# Side-chain swaps in a minibinder against a bacterial four helix bundle protein

The target was a bacterial four helix bundle protein.

Target sequence: MDHKTLTTWTTAMELTRSIYSITQTFPKQEQYGITRQARRAAVYVPSNIAEGCARKSDKELSHFIHIALGSLAELETLILISYDLGYIEQTTPTELKITRLRKLLLGLRK

Starting binder sequence: FMDTDKTREAAKSMNAKQLAKLFPEVMRELHKAEAKVAAGGATEDDQQNVENLLELVFDVVSLFMGQYAKEKAEAANN

Predicted complex (target, then binder):
Amino acid sequence: MDHKTLTTWTTAMELTRSIYSITQTFPKQEQYGITRQARRAAVYVPSNIAEGCARKSDKELSHFIHIALGSLAELETLILISYDLGYIEQTTPTELKITRLRKLLLGLRK
Amino acid sequence: FMDTDKTREAAKSMNAKQLAKLFPEVMRELHKAEAKVAAGGATEDDQQNVENLLELVFDVVSLFMGQYAKEKAEAANN
């Protein structure tokens, strides 16, 4: 595992922690709905990076990075829905983290 | 249900190789728990099991990457 992979993973962990913090204030009726879906999508990003690191081939790493990108896209959609529903006041801080992480993941996949 | 508290405690003493074996096991349990709630009729215990497994995945990933990075740094210094 190189420095780019560790940086990407660390960035994913930071995003995940921020999602848990943001969703703490979501309505209780969402605890198994949007709150869970956003937290699951966020957790899957660093999880798939780590699983790719545990594998020994570039093909397997790329596969898990692709899954991570899908989870990140799902998370972005859920953040936008959360804003539209009034659960969060702004998306910009989270979207900036998502955009940076997407670029890092694409860099690992190449 | 996997005992997530017992598993988390055991994981704290694992090395990177052991954690690499544990992680897929936790992911399989998570996927099974998710499938159960998606099928409908999920109890509160079923819902809580998904939450517990998500937190365990996060904790195991953190432990694995911590041990993996430590082992790579030690290898580079030799």
């Amino acid at each position: 595992m190189d420095h780019k992979t560790l940086t990407t993973w660390t960035t994913a962990m930071e995003l995940t922690r921020s999602i848990y913090s943001i969703t703490q204030t979501f309505p209780k009726q969402e605890q198994y709905g949007i709150t869970r879906q956003a937290r699951r999508a966020a957790v899957y990003v660093p999880s798939n990076i780590a699983e790719g690191c545990a594998r020994k081939s570039d093909k397997e790493l790329s596969h898990f990075i692709h899954i991570a990108l899908g989870s990140l896209a799902e998370l972005e959609t859920l953040i936008l829905i959360s804003y539209d529903l009034g659960y969060i006041e702004q998306t910009t801080p989270t979207e900036l983290k998502i955009t940076r992480l997407r670029k890092l993941l694409l860099g690992l996949r190449k | 249900f996997m005992d997530t508290d017992k598993t988390r405690e055991a994981a704290k003493s694992m090395n990177a190789k052991q954690l690499a074996k544990l992680f897929p096991e936790v992911m399989r349990e998570l996927h099974k728990a998710e499938a159960k709630v998606a099928a409908g009729g999920a109890t509160e215990d079923d819902q809580q099991n998904v939450e517990n497994l998500l937190e365990l995945v996060f904790d195991v990933v953190s432990l694995f990457m911590g041990q993996y990075a430590k082992e790579k740094a030690e290898a580079a210094n030799n």

Nothing here was measured: every structure and every effect on binding was predicted by computation.

## p.Phe23His

The first mutant replaced binder Phe23, in helix 2, which lay against target Ser47 and Glu51. Against the target, p.Phe23His made for a far better predicted binder, and the mutant became the incumbent, the design on which further swaps were made.

His23 stayed against Ser47 and formed hydrogen bonds with it and with target Glu51, while some helix 3 contacts shifted. Histidine probably suited this polar patch because its ring, unlike phenylalanine's, can donate and accept hydrogen bonds.

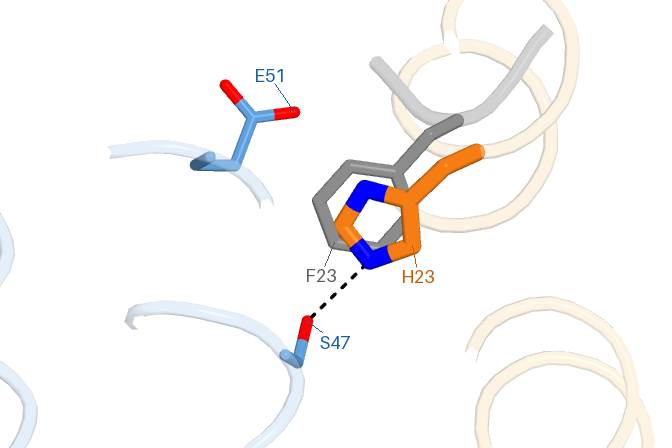
The p.Phe23His swap beside target Ser47 and Glu51, with the old side chain gray, the new one orange and target residues blue. Here and below, any dashes link polar atoms that lie close in one sampled model; some don't hold up in repeat predictions, and the text doesn't count them.

## p.Phe58Leu

Binder Phe58, in helix 3, touched target Met13, Thr16, Arg17 and Val43. For p.Phe58Leu, the model expected binding to rise, and the swap was carried forward.

Leu58 kept all these neighbours except Arg17. Nearby contacts were rearranged: binder Ser62 reached target Trp9, for example, while binder Val61 left target Pro46. A smaller side chain that was still hydrophobic may have let the helix settle more comfortably.

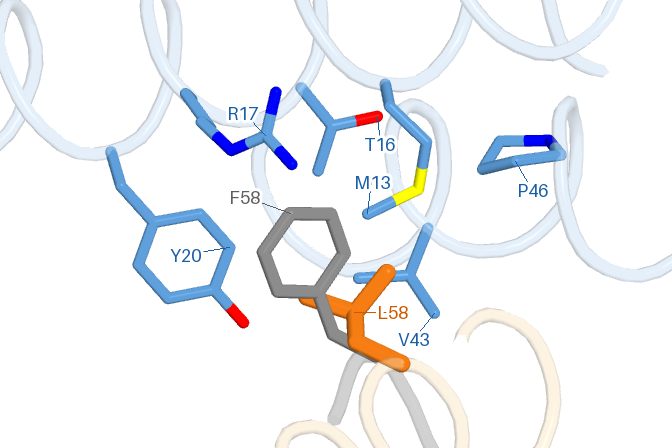
The p.Phe58Leu swap among target Met13, Thr16, Arg17 and Val43.

## p.Tyr68Lys and p.Lys72Asp

Further along helix 3, binder Tyr68 and Lys72 both rested on target Met1. Per the model, binding after p.Tyr68Lys and p.Lys72Asp moved upward relative to the incumbent, and both swaps were kept.

Lys68 still touched Met1, and Asp72 formed a hydrogen bond to its backbone. A carboxylate plausibly suited the target's amino terminus, but the swaps came together, so neither could be given the credit.

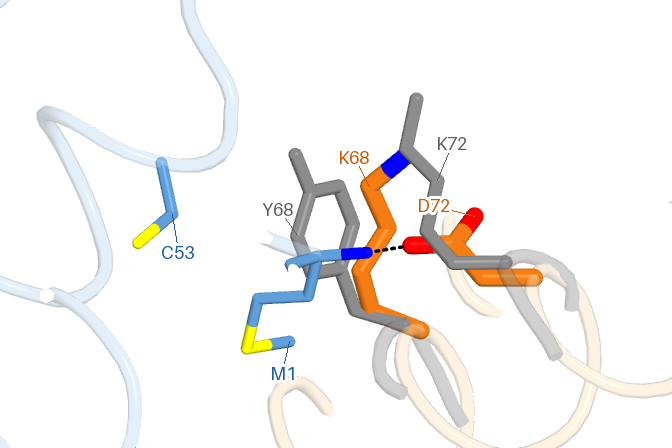
The p.Tyr68Lys and p.Lys72Asp swaps with target Met1 and Cys53.

## p.Val61Phe

Binder Val61, in helix 3, sat against target Ser47 and Ala50. In this binder, p.Val61Phe reduced predicted binding, and the incumbent stood.

Phe61 touched target Trp9, Met13, Pro46 and Ala50. However, binder His23 lost its hydrogen bond to target Ser47, and binder Ser62 and Phe64 parted from Trp9 and Ala50, respectively. The ring was probably too bulky here, making its own contacts at its neighbours' expense.

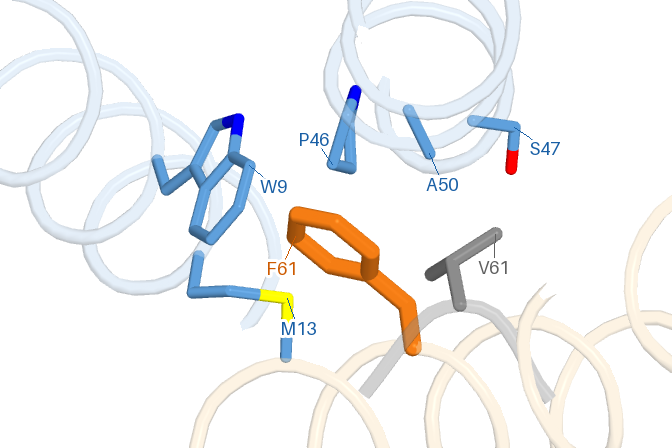
The p.Val61Phe swap among target Trp9, Met13, Pro46, Ser47 and Ala50.

## p.Leu30Asn

Binder Leu30, in helix 2, leaned on target Tyr44. The p.Leu30Asn mutant, set against the incumbent, was predicted to be a roughly equivalent binder and was not kept.

Asn30 formed a hydrogen bond with the same tyrosine. Because tyrosine offers both a ring and a hydroxyl group, a polar contact may have made up for the lost nonpolar one.

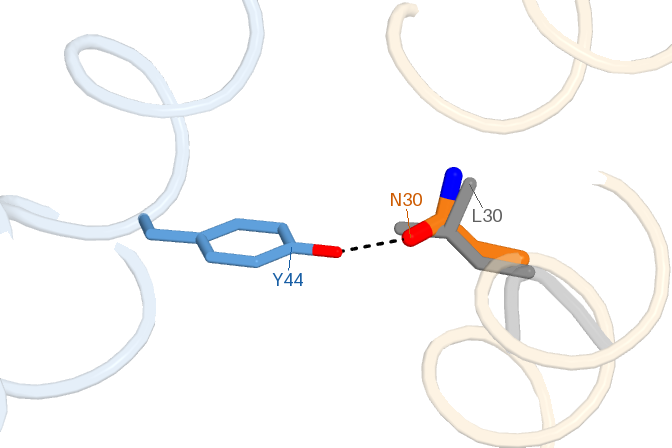
The p.Leu30Asn swap beside target Tyr44.

## p.Gln47Phe

Binder Gln47, early in helix 3, touched target Tyr32 and was hydrogen-bonded to target Arg36, partly through backbone atoms. As far as predicted binding went, p.Gln47Phe was essentially neutral, so glutamine stayed.

Phe47 lay against Tyr32 and Arg36 without the hydrogen bonds. Binder Val50 and Glu51 lost their contacts with Arg36, including the glutamate's salt bridge. Packing by the aromatic ring seemed to offset these losses and no more.

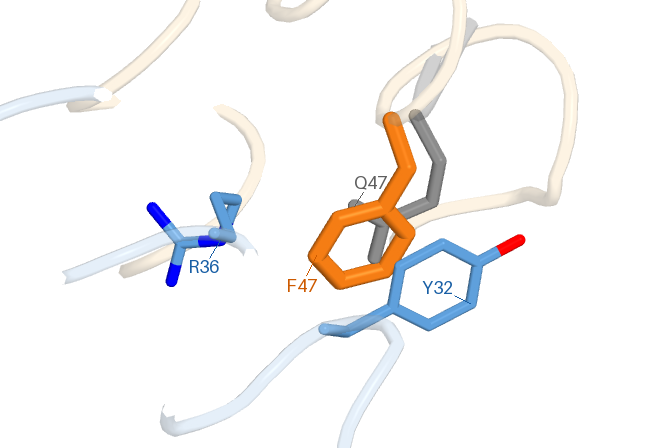
The p.Gln47Phe swap with target Tyr32 and Arg36.

## p.Glu34Arg and p.Glu51Arg

Binder Glu34, in helix 2, formed a salt bridge with target Arg40, and binder Glu51, in helix 3, did the same with target Arg36. Together, p.Glu34Arg and p.Glu51Arg made for a far worse predicted binder, and both were discarded.

The model could not place this mutant reliably on the target, so no new contacts could be assigned. Repulsion between the new arginines and the target's own was a likely cause, although the share of each swap was unknown.

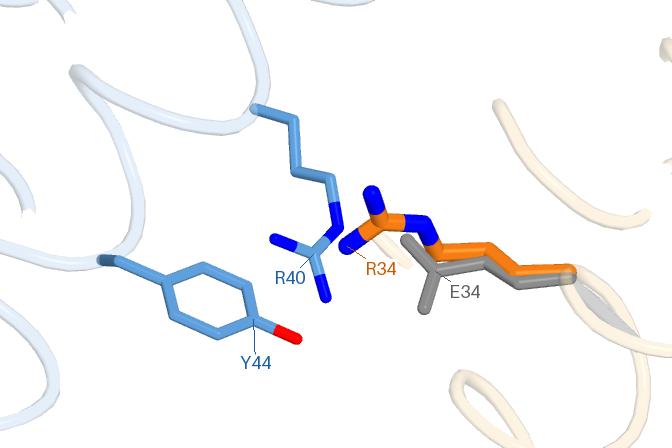
The p.Glu34Arg swap near target Arg40 and Tyr44, with the mutant laid onto the incumbent's pose.

## p.His31Ile and p.Ser62Val

Binder His31, in helix 2, was hydrogen-bonded to target Tyr44, while binder Ser62, in helix 3, touched target Trp9. For p.His31Ile with p.Ser62Val, the model expected binding to hold about level, and neither swap was adopted.

Ile31 only grazed Tyr44, whereas Val62 maintained the contact with Trp9. Either the histidine's hydrogen bond mattered little or the swaps had opposing effects that cancelled.

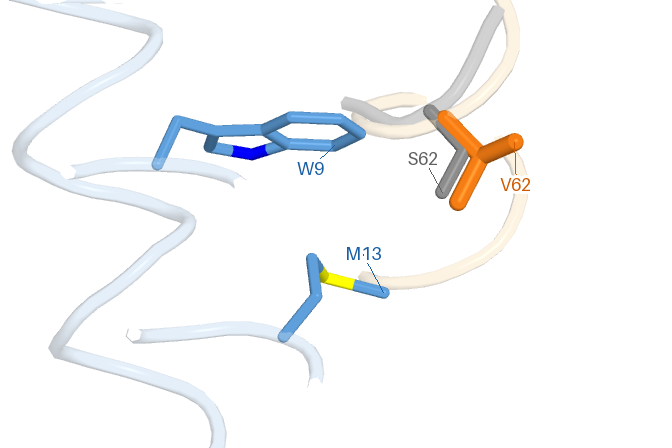
The p.Ser62Val swap beside target Trp9 and Met13.

## p.Pro24Arg

Binder Pro24, in helix 2, scarcely reached target Glu51. After p.Pro24Arg, modelled binding moved upward, and this mutant became the incumbent.

Arg24 lay along target Glu51 and formed a salt bridge with it. The new charge pair apparently outweighed both the nearby positive charge of target Arg55 and a lost contact between binder Val61 and target Ser47. Removing a proline may also have favored the helix.

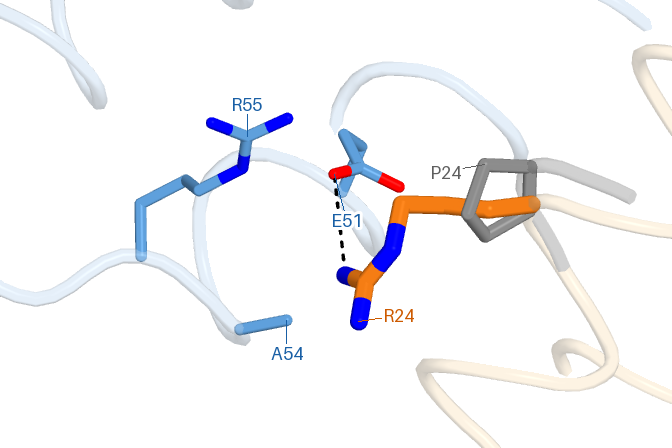
The p.Pro24Arg swap with target Glu51, Ala54 and Arg55.

## p.His31Phe

Binder His31, still hydrogen-bonded to target Tyr44, was next changed alone. In this binder, p.His31Phe did not appreciably alter predicted binding, and histidine was retained.

Phe31 found no lasting contact with the target. Since the hydrogen bond vanished at no evident cost, position 31 probably contributed little, in agreement with the earlier isoleucine mutant.

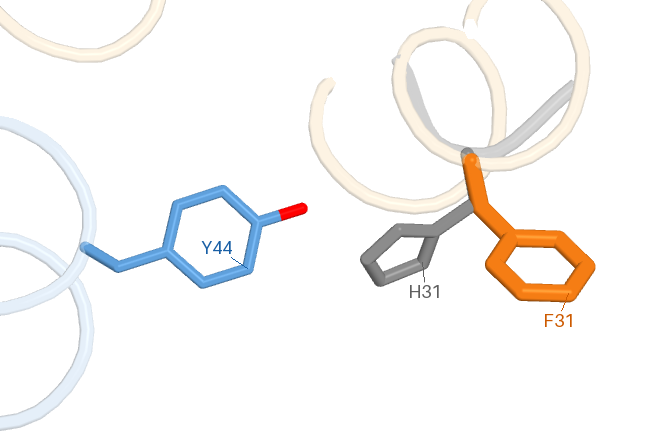
The p.His31Phe swap near target Tyr44.

## p.Glu34Leu

In the incumbent, binder Glu34 lay against target Arg40 in a salt bridge and was also hydrogen-bonded to target Tyr44. The p.Glu34Leu mutant was a far weaker predicted binder than the incumbent and was set aside.

Leu34 touched target Tyr20 and Val43 instead. Binder Leu30 also left Tyr44, and binder Phe64 left target Cys53. Because no positive charge had been introduced this time, the result suggested that the glutamate's own polar interactions were important and that hydrophobic contact could not replace them.

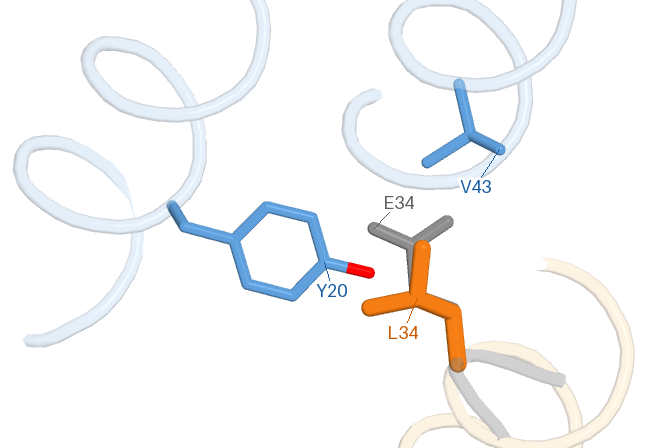
The p.Glu34Leu swap with target Tyr20 and Val43, the incumbent being laid onto the mutant's pose.

## p.Gln47Trp

This mutant placed tryptophan at binder position 47, where glutamine touched target Tyr32 and was hydrogen-bonded to target Arg36. In terms of computed binding, p.Gln47Trp was about neutral and was not carried forward.

Trp47 rested on both target residues, but Arg36 lost its contact with binder Val50 and its salt bridge with binder Glu51. As with phenylalanine, ring packing appeared to be an even exchange for polar bonds.

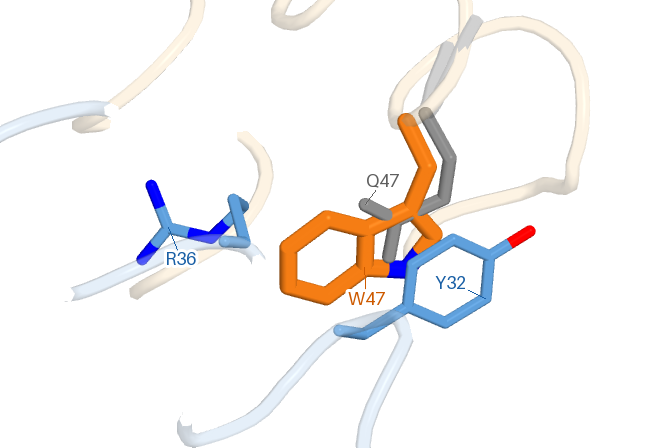
The p.Gln47Trp swap beside target Tyr32 and Arg36.

## p.Glu51Met

Binder Glu51 ran alongside target Arg36 and paired with its charge. Against the target, p.Glu51Met made for a practically unchanged binder in the prediction, so the incumbent remained.

Met51 touched target Tyr32 and Arg36. Binder Gln48 gained a hydrogen bond to Tyr32 and binder Glu55 and Leu58 reached target Tyr20, while binder Gln47 lost its backbone hydrogen bond with Arg36. The gains may have balanced the losses, making this salt bridge more replaceable than that of binder Glu34.

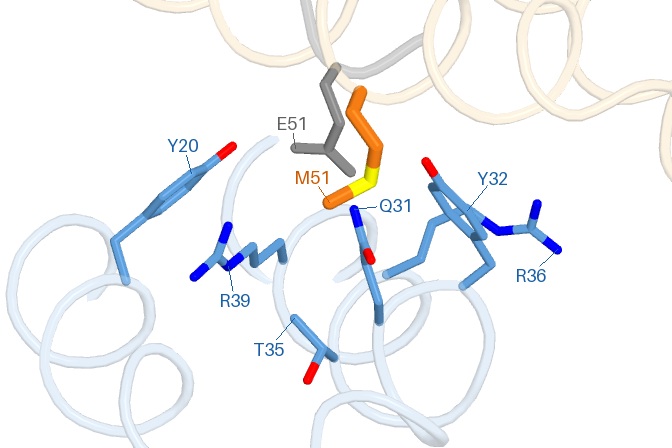
The p.Glu51Met swap among target Tyr20, Tyr32 and Arg36.

## p.Lys17Glu and p.Gln47His

Binder Lys17, in helix 2, had no consistent partner on the target, whereas binder Gln47 engaged target Tyr32 and Arg36. For p.Lys17Glu with p.Gln47His, the model expected binding to stay much the same, and neither was kept.

Glu17 likewise found no regular partner. His47 preserved the Tyr32 contact and the backbone hydrogen bond with Arg36, which fitted the view that position 47 accepted varied side chains.

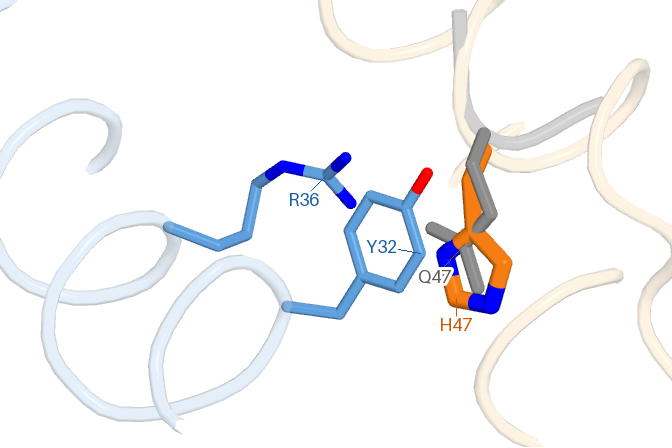
The p.Gln47His swap with target Tyr32 and Arg36.

## p.Asp72Glu

Binder Asp72 was hydrogen-bonded to the backbone of target Met1. Per the model, binding after p.Asp72Glu moved neither clearly up nor down, and aspartate stayed.

Glu72 kept the hydrogen bond and also lay against Met1. Either acid seemed able to reach the backbone, with little to gain from the extra length.

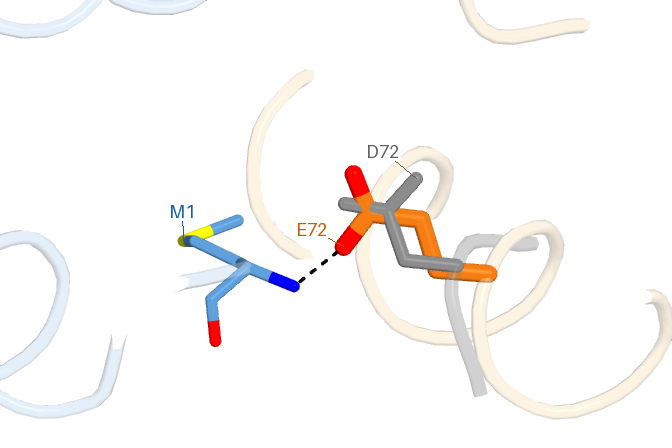
The p.Asp72Glu swap beside target Met1.

## p.His31Val and p.Met65Asp

Binder His31 was hydrogen-bonded to target Tyr44, and binder Met65, in helix 3, nestled among target Met1, Trp9, Ala50 and Cys53. In this binder, p.His31Val with p.Met65Asp sharply reduced predicted binding, and the pair was dropped.

Val31 hardly reached Tyr44, and Asp65 touched only Trp9. Binder Arg24 also lost its salt bridge, and packing by binder Val61 and Ser62 was disturbed. Given the earlier tolerance at position 31, a short, charged side chain in the methionine's hydrophobic site was the likelier cause, though neither swap was tested alone.

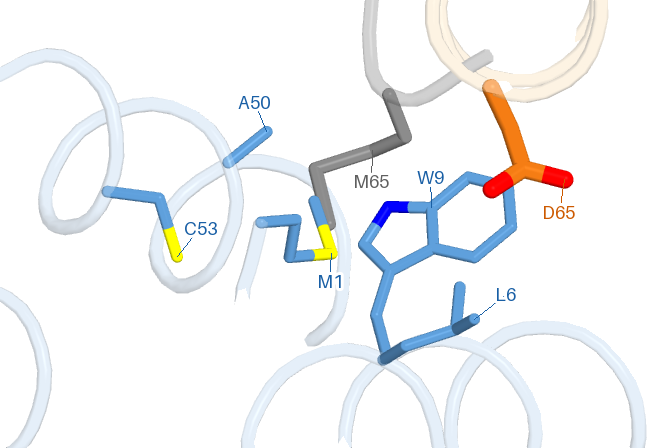
The p.Met65Asp swap among target Met1, Leu6, Trp9, Ala50 and Cys53.

## p.Leu58Ser and p.Lys68Tyr

Binder Leu58 fitted against target Met13, Thr16 and Val43, and binder Lys68 touched target Met1. The mutant carrying p.Leu58Ser and p.Lys68Tyr, set against the incumbent, was predicted to be a much weaker binder and was rejected.

Ser58 only brushed Met13 and Val43, while Tyr68 kept the Met1 contact. The small, polar serine probably left a mostly hydrophobic patch unfilled, although a contribution from the restored tyrosine could not be excluded.

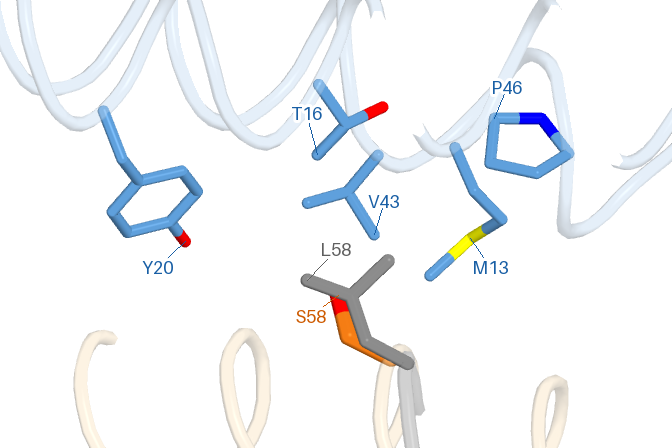
The p.Leu58Ser swap among target Met13, Thr16 and Val43.

## p.Phe23His, p.Pro24Arg, p.Phe58Leu, p.Tyr68Lys and p.Lys72Asp combined

The best design overall carried these five swaps. It was predicted to bind far better than the starting binder, and its interface was modelled with confidence.

Final binder sequence: FMDTDKTREAAKSMNAKQLAKLHREVMRELHKAEAKVAAGGATEDDQQNVENLLELVLDVVSLFMGQKAKEDAEAANN

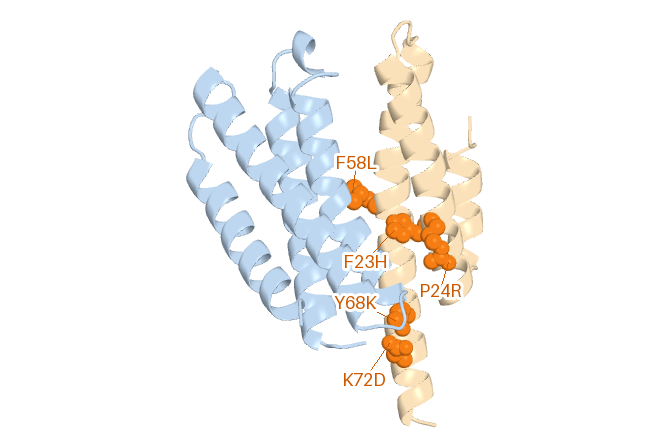
The whole final complex, with the target pale blue, the binder pale orange and the side chains that differ from the start as orange spheres.

Along binder helix 2, the predictions favored polar side chains matched to their partners: histidine at 23 for target Ser47 and Glu51, arginine at 24 for that same glutamate, and glutamate at 34 for target Arg40 and Tyr44.

Along helix 3, they favored hydrophobic side chains of suitable size. Leucine was preferred to phenylalanine at 58, facing target Met13, Thr16 and Val43, and valine was preferred to phenylalanine at 61, facing target Ala50. Paired swaps gave less direct support to methionine at 65, beside target Trp9, and to lysine at 68 with an acid at 72, beside target Met1. Binder positions 30, 31, 47 and 51 each accepted other residues without a predicted gain.

The predictions weighed against removing the acid at binder position 34, facing target Arg36 and Arg40 with more arginines, and crowding position 61 with a ring. Less certainly, they also weighed against short polar or charged side chains at positions 58 and 65.